The target, a PDZ domain-containing protein from the fish group Clupeocephala: MSKVIQKKNHWTTKVNECAVLKDARGDLNVQLLGGAENGEFAYIGQVNDGVVVYKNGKLTEGALILEVENLPISGLPLYDVQTVIKNCSGPIRLRTVRQGKR

The starting design, a minibinder of 75 residues: LNLEKAEKVLEHAKRFLAVLFDDPENPRENFLEAMRDGELRYLFEGFVRNMARFYGFSEREAEEVLRFVKRRLAQ

Co-folded model of the target and the binder:
């Protein structure tokens, strides 16, 4: 057995999954930033730790948003990402990936 | 197919993979590894389709853009 199969596993160590609850007004209390209209990926801004309620997991500021529920939202304008979240009910599953820089 | 816009989608795809693998220097290796993982392939293809539609490609054209991006990254 002389061959070494090179594999990149970096993405799975940086992926974070959480479920966040909306408040009584339907708000996650999580800032969303970026989006395709800004030439950026949608990412997590300020997380108001005193107000945000998680079912499980935790959000990290600066992390890119990959999925909302089972919808891949990367590459969408921010408005569309916000609309997807607005139309969700119950705990909202988010999959994010930590960025390697600020 | 509008190649100028398709090239922009390709550049975004490289950046997306670079973030996922924390490696901006090896876009071909990032792409090949992503295609080995069905979940990553699904996320990547969704990203490319979303970016293509943002640049104004129709759904049919977005599939052509996806093929273009995959071909270029596999080279």
């Amino acid at each position: 057995m002389s061959k070494v199969i090179q594999k990149k596993n970096h993405w799975t160590t940086k992926v974070n999954e959480c479920a966040v609850l909306k408040d009584a007004r339907g708000d996650l209390n999580v800032q969303l930033l970026g989006g395709a209209e800004n030439g950026e990926f949608a990412y997590i801004g300020q997380v108001n730790d005193g107000v945000v309620v998680y079912k499980n997991g935790k959000l990290t500021e600066g992390a890119l948003i990959l999925e909302v529920e089972n919808l891949p939202i990367s590459g969408l304008p921010l408005y569309d990402v916000q609309t997807v979240i607005k139309n969700c009910s119950g705990p909202i599953r988010l999959r994010t990936v930590r960025q390697g820089k600020r | 197919l509008n190649l100028e816009k398709a090239e922009k989608v390709l550049e975004h795809a490289k950046r997306f993979l670079a973030v996922l693998f924390d490696d901006p220097e090896n876009p071909r290796e990032n792409f090949l590894e992503a295609m080995r993982d069905g979940e990553l392939r699904y996320l990547f293809e969704g990203f490319v389709r979303n970016m293509a539609r943002f640049y104004g490609f129709s759904e049919r054209e977005a599939e052509e853009v996806l093929r273009f991006v995959k071909r270029r990254l596999a080279q």

The site on the target includes a largely nonpolar surface formed by Trp11, Phe41, Leu66 and Val97, and a loop running from Pro72 to Pro77. Charged residues, among them Lys8, Lys14, Glu67 and Arg95, also face the binder, which approaches mainly with its first and third helices.

All structures here are computed, and every effect on binding is judged from how a prediction scores the interface, not from measurement. Each variant makes one replacement in the working design, the best found up to that point, and is compared with it.

## Phe47Trades: see below

Phe47His, in the binder's third helix, gives a better predicted binder. The phenylalanine lies against the target's Phe41, Ser74 and Gly75. Histidine gives up Gly75 but stays against Phe41 and Ser74, and forms a hydrogen bond to the serine. Elsewhere, binder His12 meets target Gly39. The likely advantage is that a polar side chain can pair with the serine, whereas a phenyl ring can only cover it. His47 enters the working design.

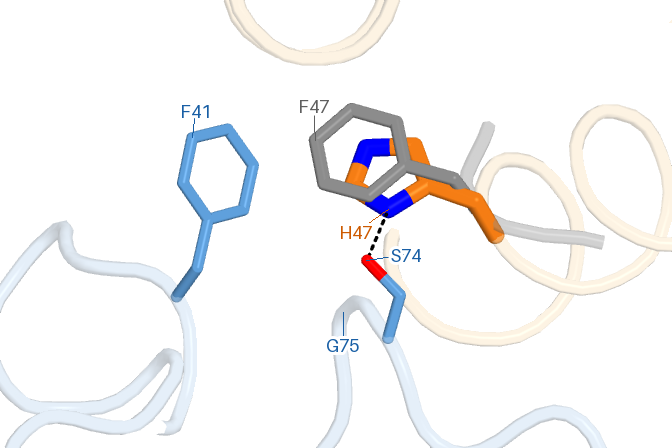
Phe47His beside target Phe41, Ser74 and Gly75, with the old side chain in gray, the new one in orange and target residues in blue. Throughout, dashed lines are the polar contacts of just the one model drawn; the text counts only contacts that most of the models share.

## Phe21Tyr

With Phe21Tyr, in the first helix, predicted binding is about the same. Both rings rest against target Lys8, and tyrosine also reaches Trp11. Meanwhile, binder Tyr42 loses a hydrogen bond to the backbone of target Asn70. The added hydroxyl finds no hydrogen-bonding partner on the target, which may be why it brings no benefit. Phe21 stays.

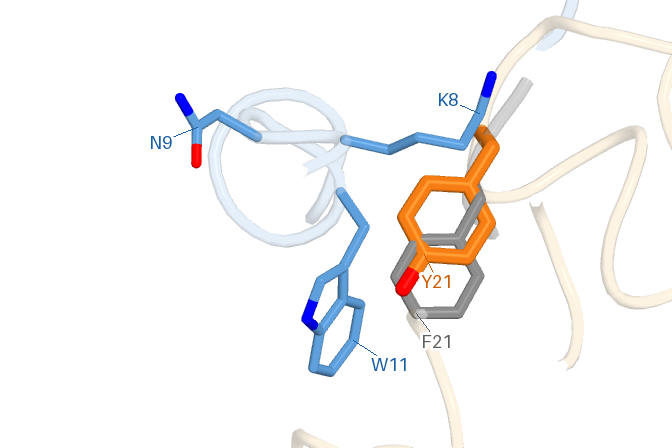
Phe21Tyr with target Lys8, Asn9 and Trp11.

## Leu20Met

The modelled interaction gets stronger with Leu20Met, also in the first helix. Leucine's side chain touches target Leu66 and Val97, and methionine keeps both while extending to Trp11. A longer, unbranched chain can plausibly bend to span this whole nonpolar patch. Nearby, binder Asp22 gains a salt bridge to target Lys14, although binder Phe16 withdraws from target Leu66 and Ser74, and the His12 contact disappears. Met20 is carried forward.

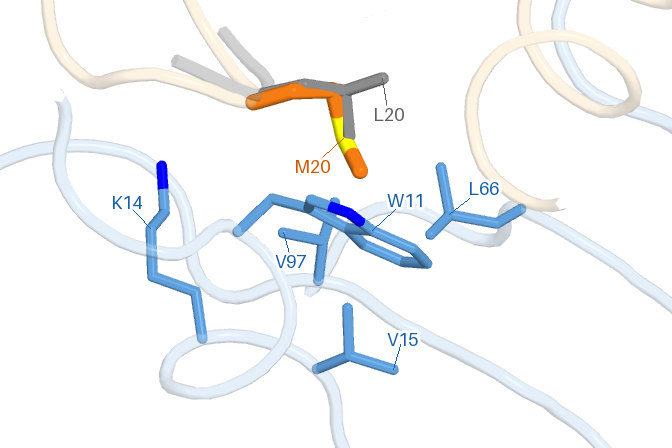
Leu20Met among target Trp11, Lys14, Val15, Leu66 and Val97.

## Met20Arg

Met20Arg is far inferior by the score. Where methionine nestles among target Trp11, Leu66 and Val97, the prediction finds no reliable placement with arginine, so its contacts cannot be described. Arginine is also long and flexible, but it ends in a charged group that is probably costly to bury on this hydrophobic surface. The working design keeps methionine.

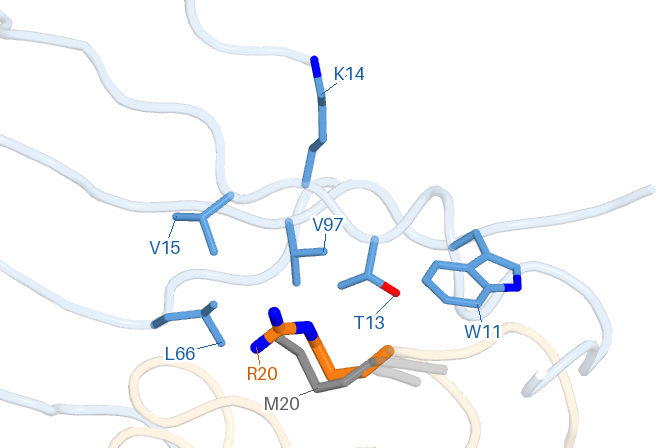
Met20Arg with target Trp11, Thr13, Lys14, Val15, Leu66 and Val97.

## Asn30His

For Asn30His, in the second helix, the predicted effect is positive. Asparagine hydrogen-bonds to target Lys8, whereas histidine makes no lasting contact with the target. Binder Phe21 and Asp23 also let go of Lys8, the latter losing a salt bridge, and binder Asp22 lies less closely against target Lys14.

On the third helix, however, binder Tyr42 now leans on target Glu67 and hydrogen-bonds to it. The contacts of residue 30 itself do not explain the gain, which may come from a small shift in how the binder sits. His30 joins His47 and Met20 in the working design.

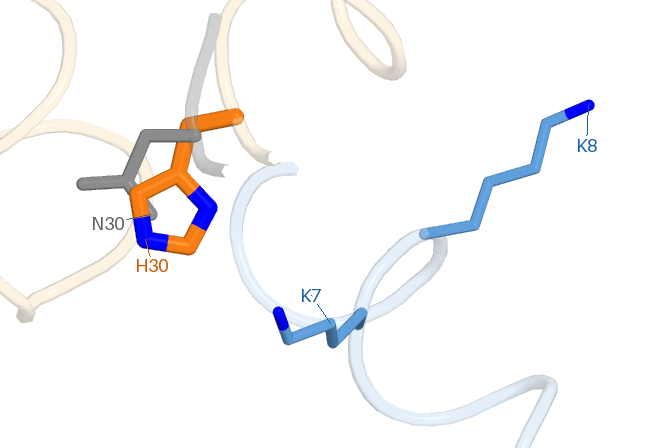
Asn30His near target Lys7 and Lys8.

## Glu29Asp

Glu29Asp leaves the modelled interaction essentially unchanged. This second-helix position has no consistent contact with the target before or after the replacement. Shortening the side chain while keeping its negative charge presumably alters little that the target encounters, and Glu29 is retained.

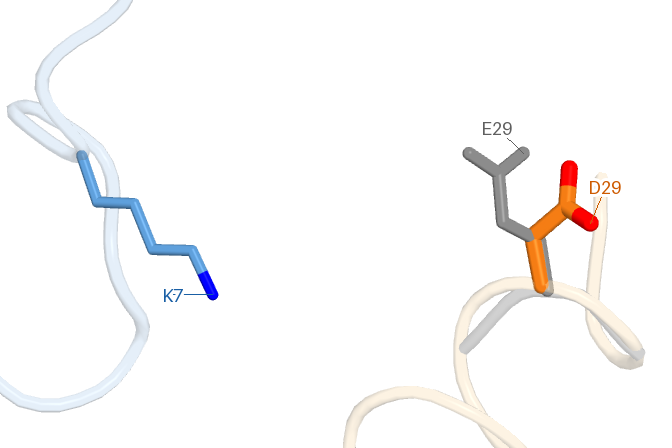
Glu29Asp with target Lys7.

## Leu43Ile

Leu43Ile, in the third helix, makes a much poorer predicted binder. Leucine sits against target Leu66, and isoleucine touches Trp11 and Glu67 as well. Binder Asp22 moves closer to target Lys14, but binder Tyr42 loses both its hydrogen bond and its packing with target Glu67.

The two side chains have the same volume, but isoleucine branches next to the backbone. That shape may fit the site less well and disturb the neighboring tyrosine. Touching more residues need not mean a better fit, and Leu43 remains.

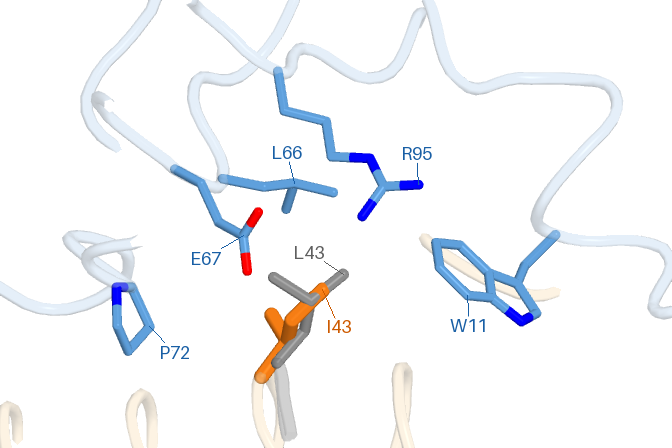
Leu43Ile with target Trp11, Leu66, Glu67, Pro72 and Arg95.

## Phe54Trp

Phe54Trp, farther along the third helix, is level with the working design by the score. Tryptophan covers the same target residues as phenylalanine: Ala36, Glu37 and Pro77. This patch appears to accept either aromatic ring, with the larger one finding nothing more to engage. Phenylalanine is kept.

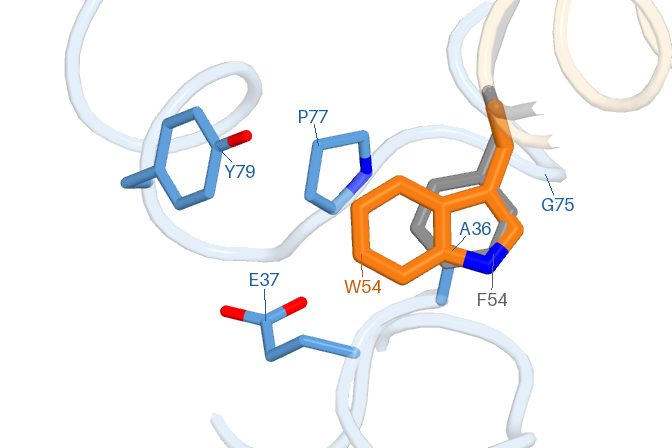
Phe54Trp with target Ala36, Glu37, Gly75, Pro77 and Tyr79.

## Met20Leu

Predicted binding is weaker with Met20Leu, which restores the starting residue in a design that now carries His30. Leucine touches target Trp11 and Leu66 but misses Val97. Binder Leu43 also shifts from target Leu66 to Glu67, and binder Tyr42 parts from that glutamate.

In both backgrounds, leucine covers only part of the patch that methionine spans, which supports the idea that reach and flexibility matter here. Met20 stays.

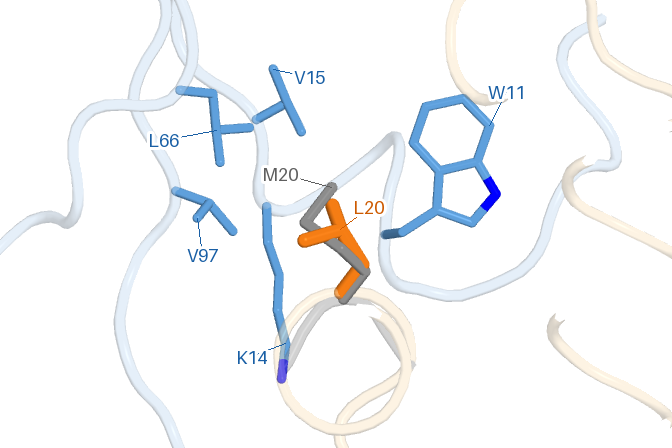
Met20Leu among target Trp11, Lys14, Val15, Leu66 and Val97.

## His47Trp

The predicted effect of His47Trp is strongly negative. Tryptophan lies against target Phe41, Ser74 and Gly75, much as the original phenylalanine does, but lacks the hydrogen bonds that histidine makes to the side chain and backbone of Ser74.

The change also spreads. Binder Met20 leaves target Val97 and binder Tyr42 leaves target Glu67, while binder His12 and Leu43 pick up new contacts. The bulky ring probably both forfeits the polar pairing and nudges the binder out of place. The working design retains His47.

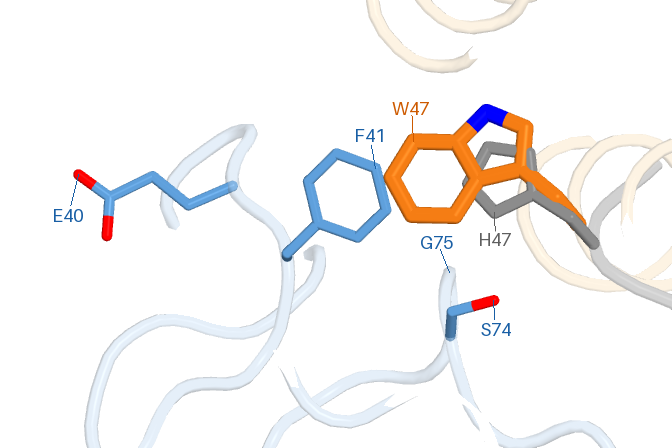
His47Trp beside target Glu40, Phe41, Ser74 and Gly75.

## Asp37Asn

Asp37Asn, in the loop before the third helix, has little effect on predicted binding. Aspartate rests on target Trp11, while asparagine only grazes it. Binder Tyr42 loses its packing against target Glu67 but keeps the hydrogen bond. Neither the negative charge at position 37 nor its close approach to the tryptophan seems essential. Asp37 is left in place.

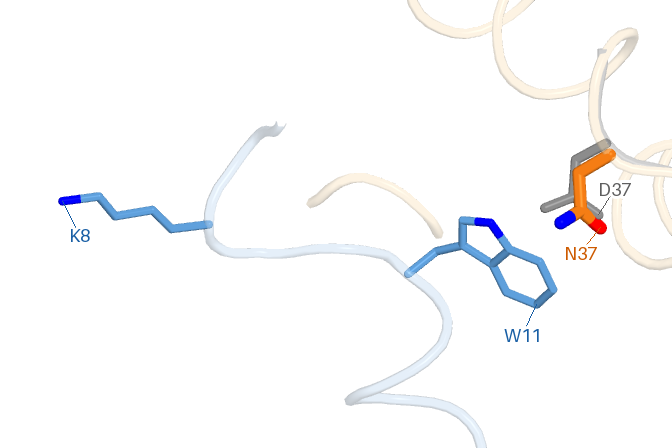
Asp37Asn with target Lys8 and Trp11.

## Phe54Lys

With Phe54Lys, the modelled interaction gets much weaker. Of the patch formed by target Ala36, Glu37 and Pro77, lysine touches only the alanine. It makes no salt bridge to Glu37 despite their opposite charges, and binder Tyr42 again detaches from target Glu67.

Since tryptophan is tolerated here, the position probably needs a broad, flat face, of the kind that stacks well on proline. A slender charged chain cannot supply one, and Phe54 remains.

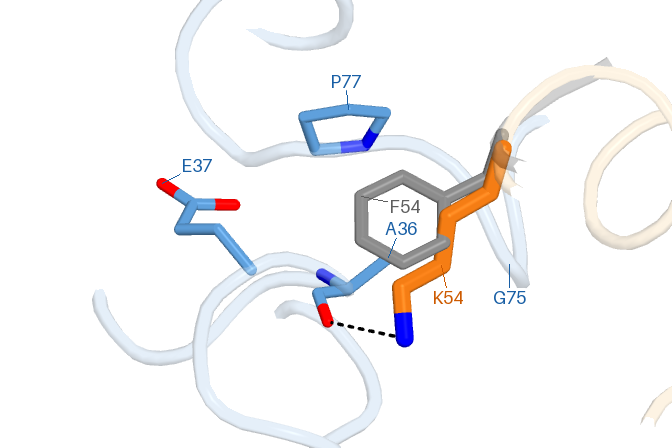
Phe54Lys with target Ala36, Glu37, Gly75 and Pro77.

## His47Ser

His47Ser is about as good a predicted binder as the working design. Serine no longer reaches target Phe41 or bonds to the backbone of Ser74, but it keeps a hydrogen bond to that residue's side chain. The first helix adjusts, with binder His12 meeting target Phe41 and binder Phe16 regaining target Leu66 and Ser74. Binder Arg15 and Val19 lose contacts with target Gly39 and Phe41, respectively.

Histidine and serine both hydrogen-bond to target Ser74, while phenylalanine and tryptophan do not. This suggests that the polar pairing matters more than a ring does. With no gain from serine, His47 stays.

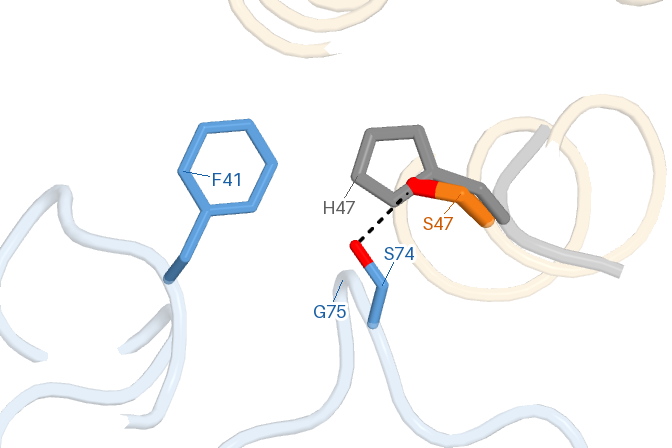
His47Ser beside target Phe41, Ser74 and Gly75.

## Met20Phe

Met20Phe makes predicted binding much weaker. The ring touches target Trp11 and Leu66 but not Val97, which binder Val19 contacts instead. Binder Tyr42 also loses its packing on target Glu67. Hydrophobicity alone is evidently not enough, and a wide, rigid ring probably cannot follow the surface as methionine does. The replacement is not adopted.

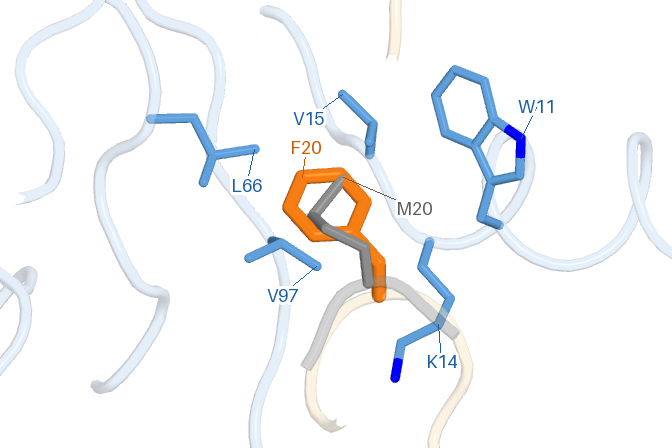
Met20Phe among target Trp11, Lys14, Val15, Leu66 and Val97.

## Glu33Lys

The predicted effect of Glu33Lys, in the second helix, is neutral. Glutamate just brushes target Lys7, and the replacement puts a positive charge close to that positive residue. Elsewhere, binder Asp22 and Leu43 add contacts with target Lys14 and Trp11, respectively. Flexible lysines at the rim of an interface can be screened by water, which may explain why the like charges are tolerated. Glu33 is retained.

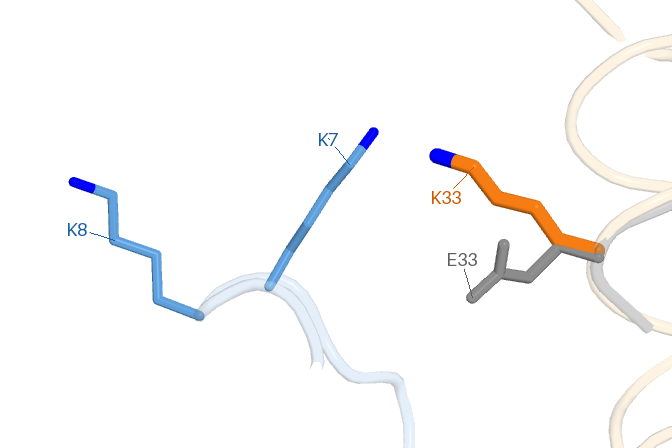
Glu33Lys near target Lys7 and Lys8.

## Met20Arg with His30

Met20Arg, now made in the design containing His30, again gives a far poorer predicted binder. As before, the prediction settles on no dependable arrangement to replace methionine's contacts with target Trp11, Leu66 and Val97. The agreement between the two backgrounds supports the inference that this patch is unsuited to a charged side chain. Met20 stays.

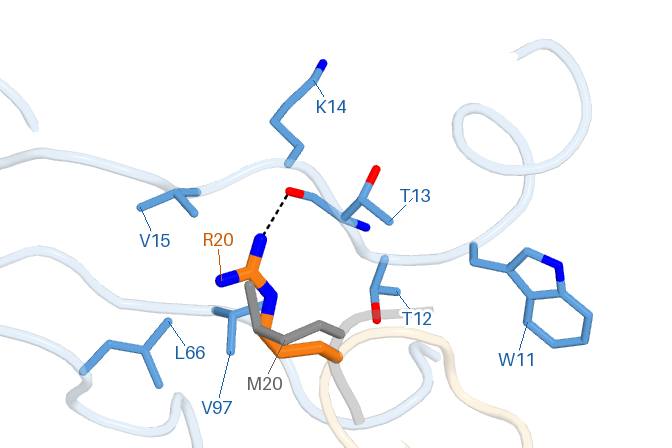
Met20Arg with target Trp11, Thr12, Thr13, Lys14, Val15, Leu66 and Val97.

## Asn50Thr

Asn50Thr, in the third helix, is markedly inferior by the score. Asparagine hydrogen-bonds to the target backbone at Pro72 and Ser74 while lying against Gly75 and Leu76. Threonine keeps the packing but bonds to the backbone of Gly75 instead. Binder Val19 and Tyr42 lose packing with target Phe41 and Glu67, respectively, and binder His12 gains target Gly39.

An amide can bridge separate backbone groups along a loop, and threonine's shorter reach and single hydroxyl probably cannot reproduce that geometry. Asn50 is kept.

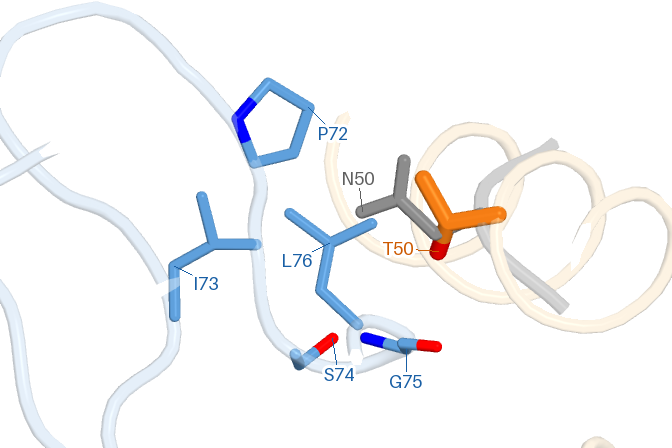
Asn50Thr along the target loop of Pro72, Ile73, Ser74, Gly75 and Leu76.

## Leu43Ala

The modelled interaction gets weaker with Leu43Ala. Alanine loses the contact with target Leu66 and only skims Glu67 and Ser74. Binder Tyr42 loses its hydrogen bond to target Glu67, while binder Phe21 gains a contact with target Trp11.

The small side chain probably leaves a gap. Its predicted cost is less than that of isoleucine, suggesting that misplaced bulk here can be more harmful than missing bulk. The working design keeps Leu43.

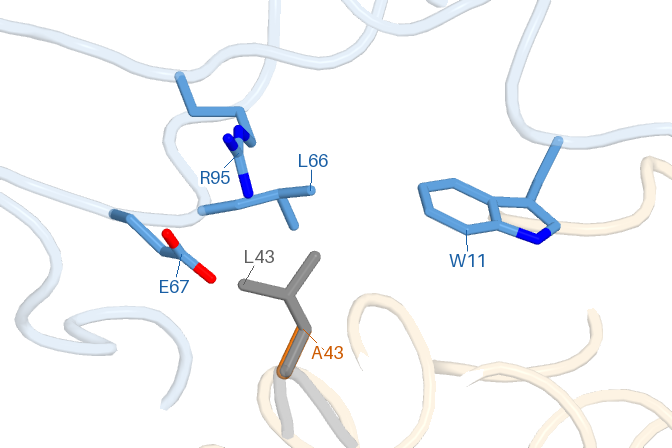
Leu43Ala with target Trp11, Leu66, Glu67 and Arg95.

## Glu29Trp

Glu29Trp leaves predicted binding about where it is. Even this large ring makes no persistent contact with the target. Together with the aspartate variant, it suggests that position 29 lies outside the interface. Glu29 remains.

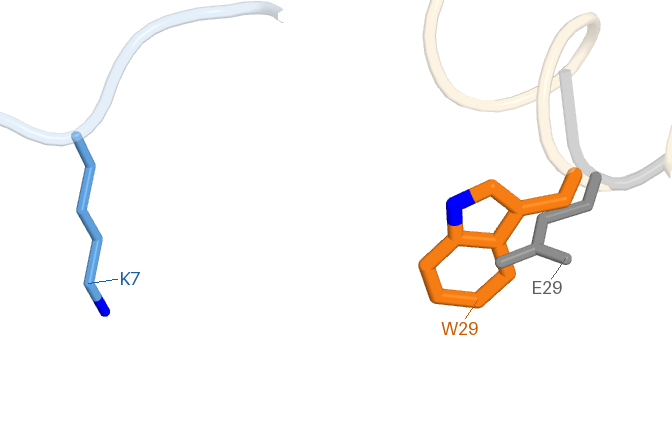
Glu29Trp with target Lys7.

## The final design

The best design overall carries Leu20Met, Asn30His and Phe47His. It is far superior to the starting design by the score, and its interface is predicted with confidence.

Its sequence: LNLEKAEKVLEHAKRFLAVMFDDPENPREHFLEAMRDGELRYLFEGHVRNMARFYGFSEREAEEVLRFVKRRLAQ

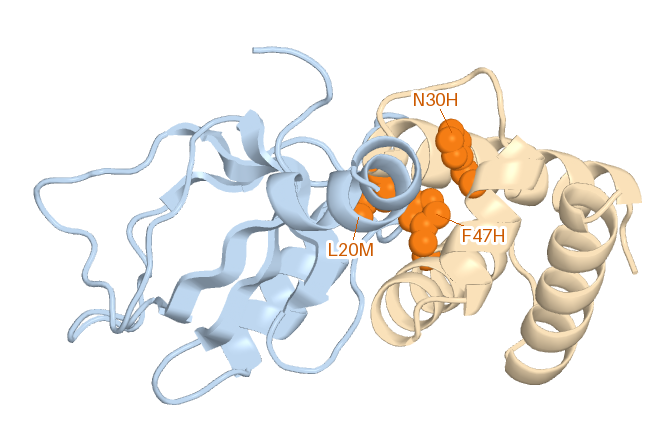
The whole final complex, with the target in pale blue, the binder in pale orange and the side chains that differ from the start as orange spheres.

## What the target wants from a binder

On the nonpolar surface, the predictions favor a close match of shape. Binder position 20 does best with flexible methionine spanning target Trp11, Leu66 and Val97, and position 43 with leucine against target Leu66. Position 54 calls for an aromatic ring over target Ala36, Glu37 and Pro77.

Along the target's loop, the predictions favor well-placed hydrogen bonds: histidine or serine at binder position 47 for target Ser74, and asparagine at 50 for the backbone of Pro72 and Ser74. Binder Tyr42's hydrogen bond to target Glu67 appears with the favored His30 and is missing from several poorer variants, so it seems worth preserving. Tyr42 itself is never replaced, however, and neither is binder Glu39, which forms a salt bridge with target Arg95.

The predictions disfavor arginine, phenylalanine or leucine at binder position 20, isoleucine or alanine at 43, large hydrophobic rings at 47, threonine at 50 and lysine at 54. The replacements tried at 21, 29, 33 and 37 make little predicted difference, so those positions appear to allow more freedom.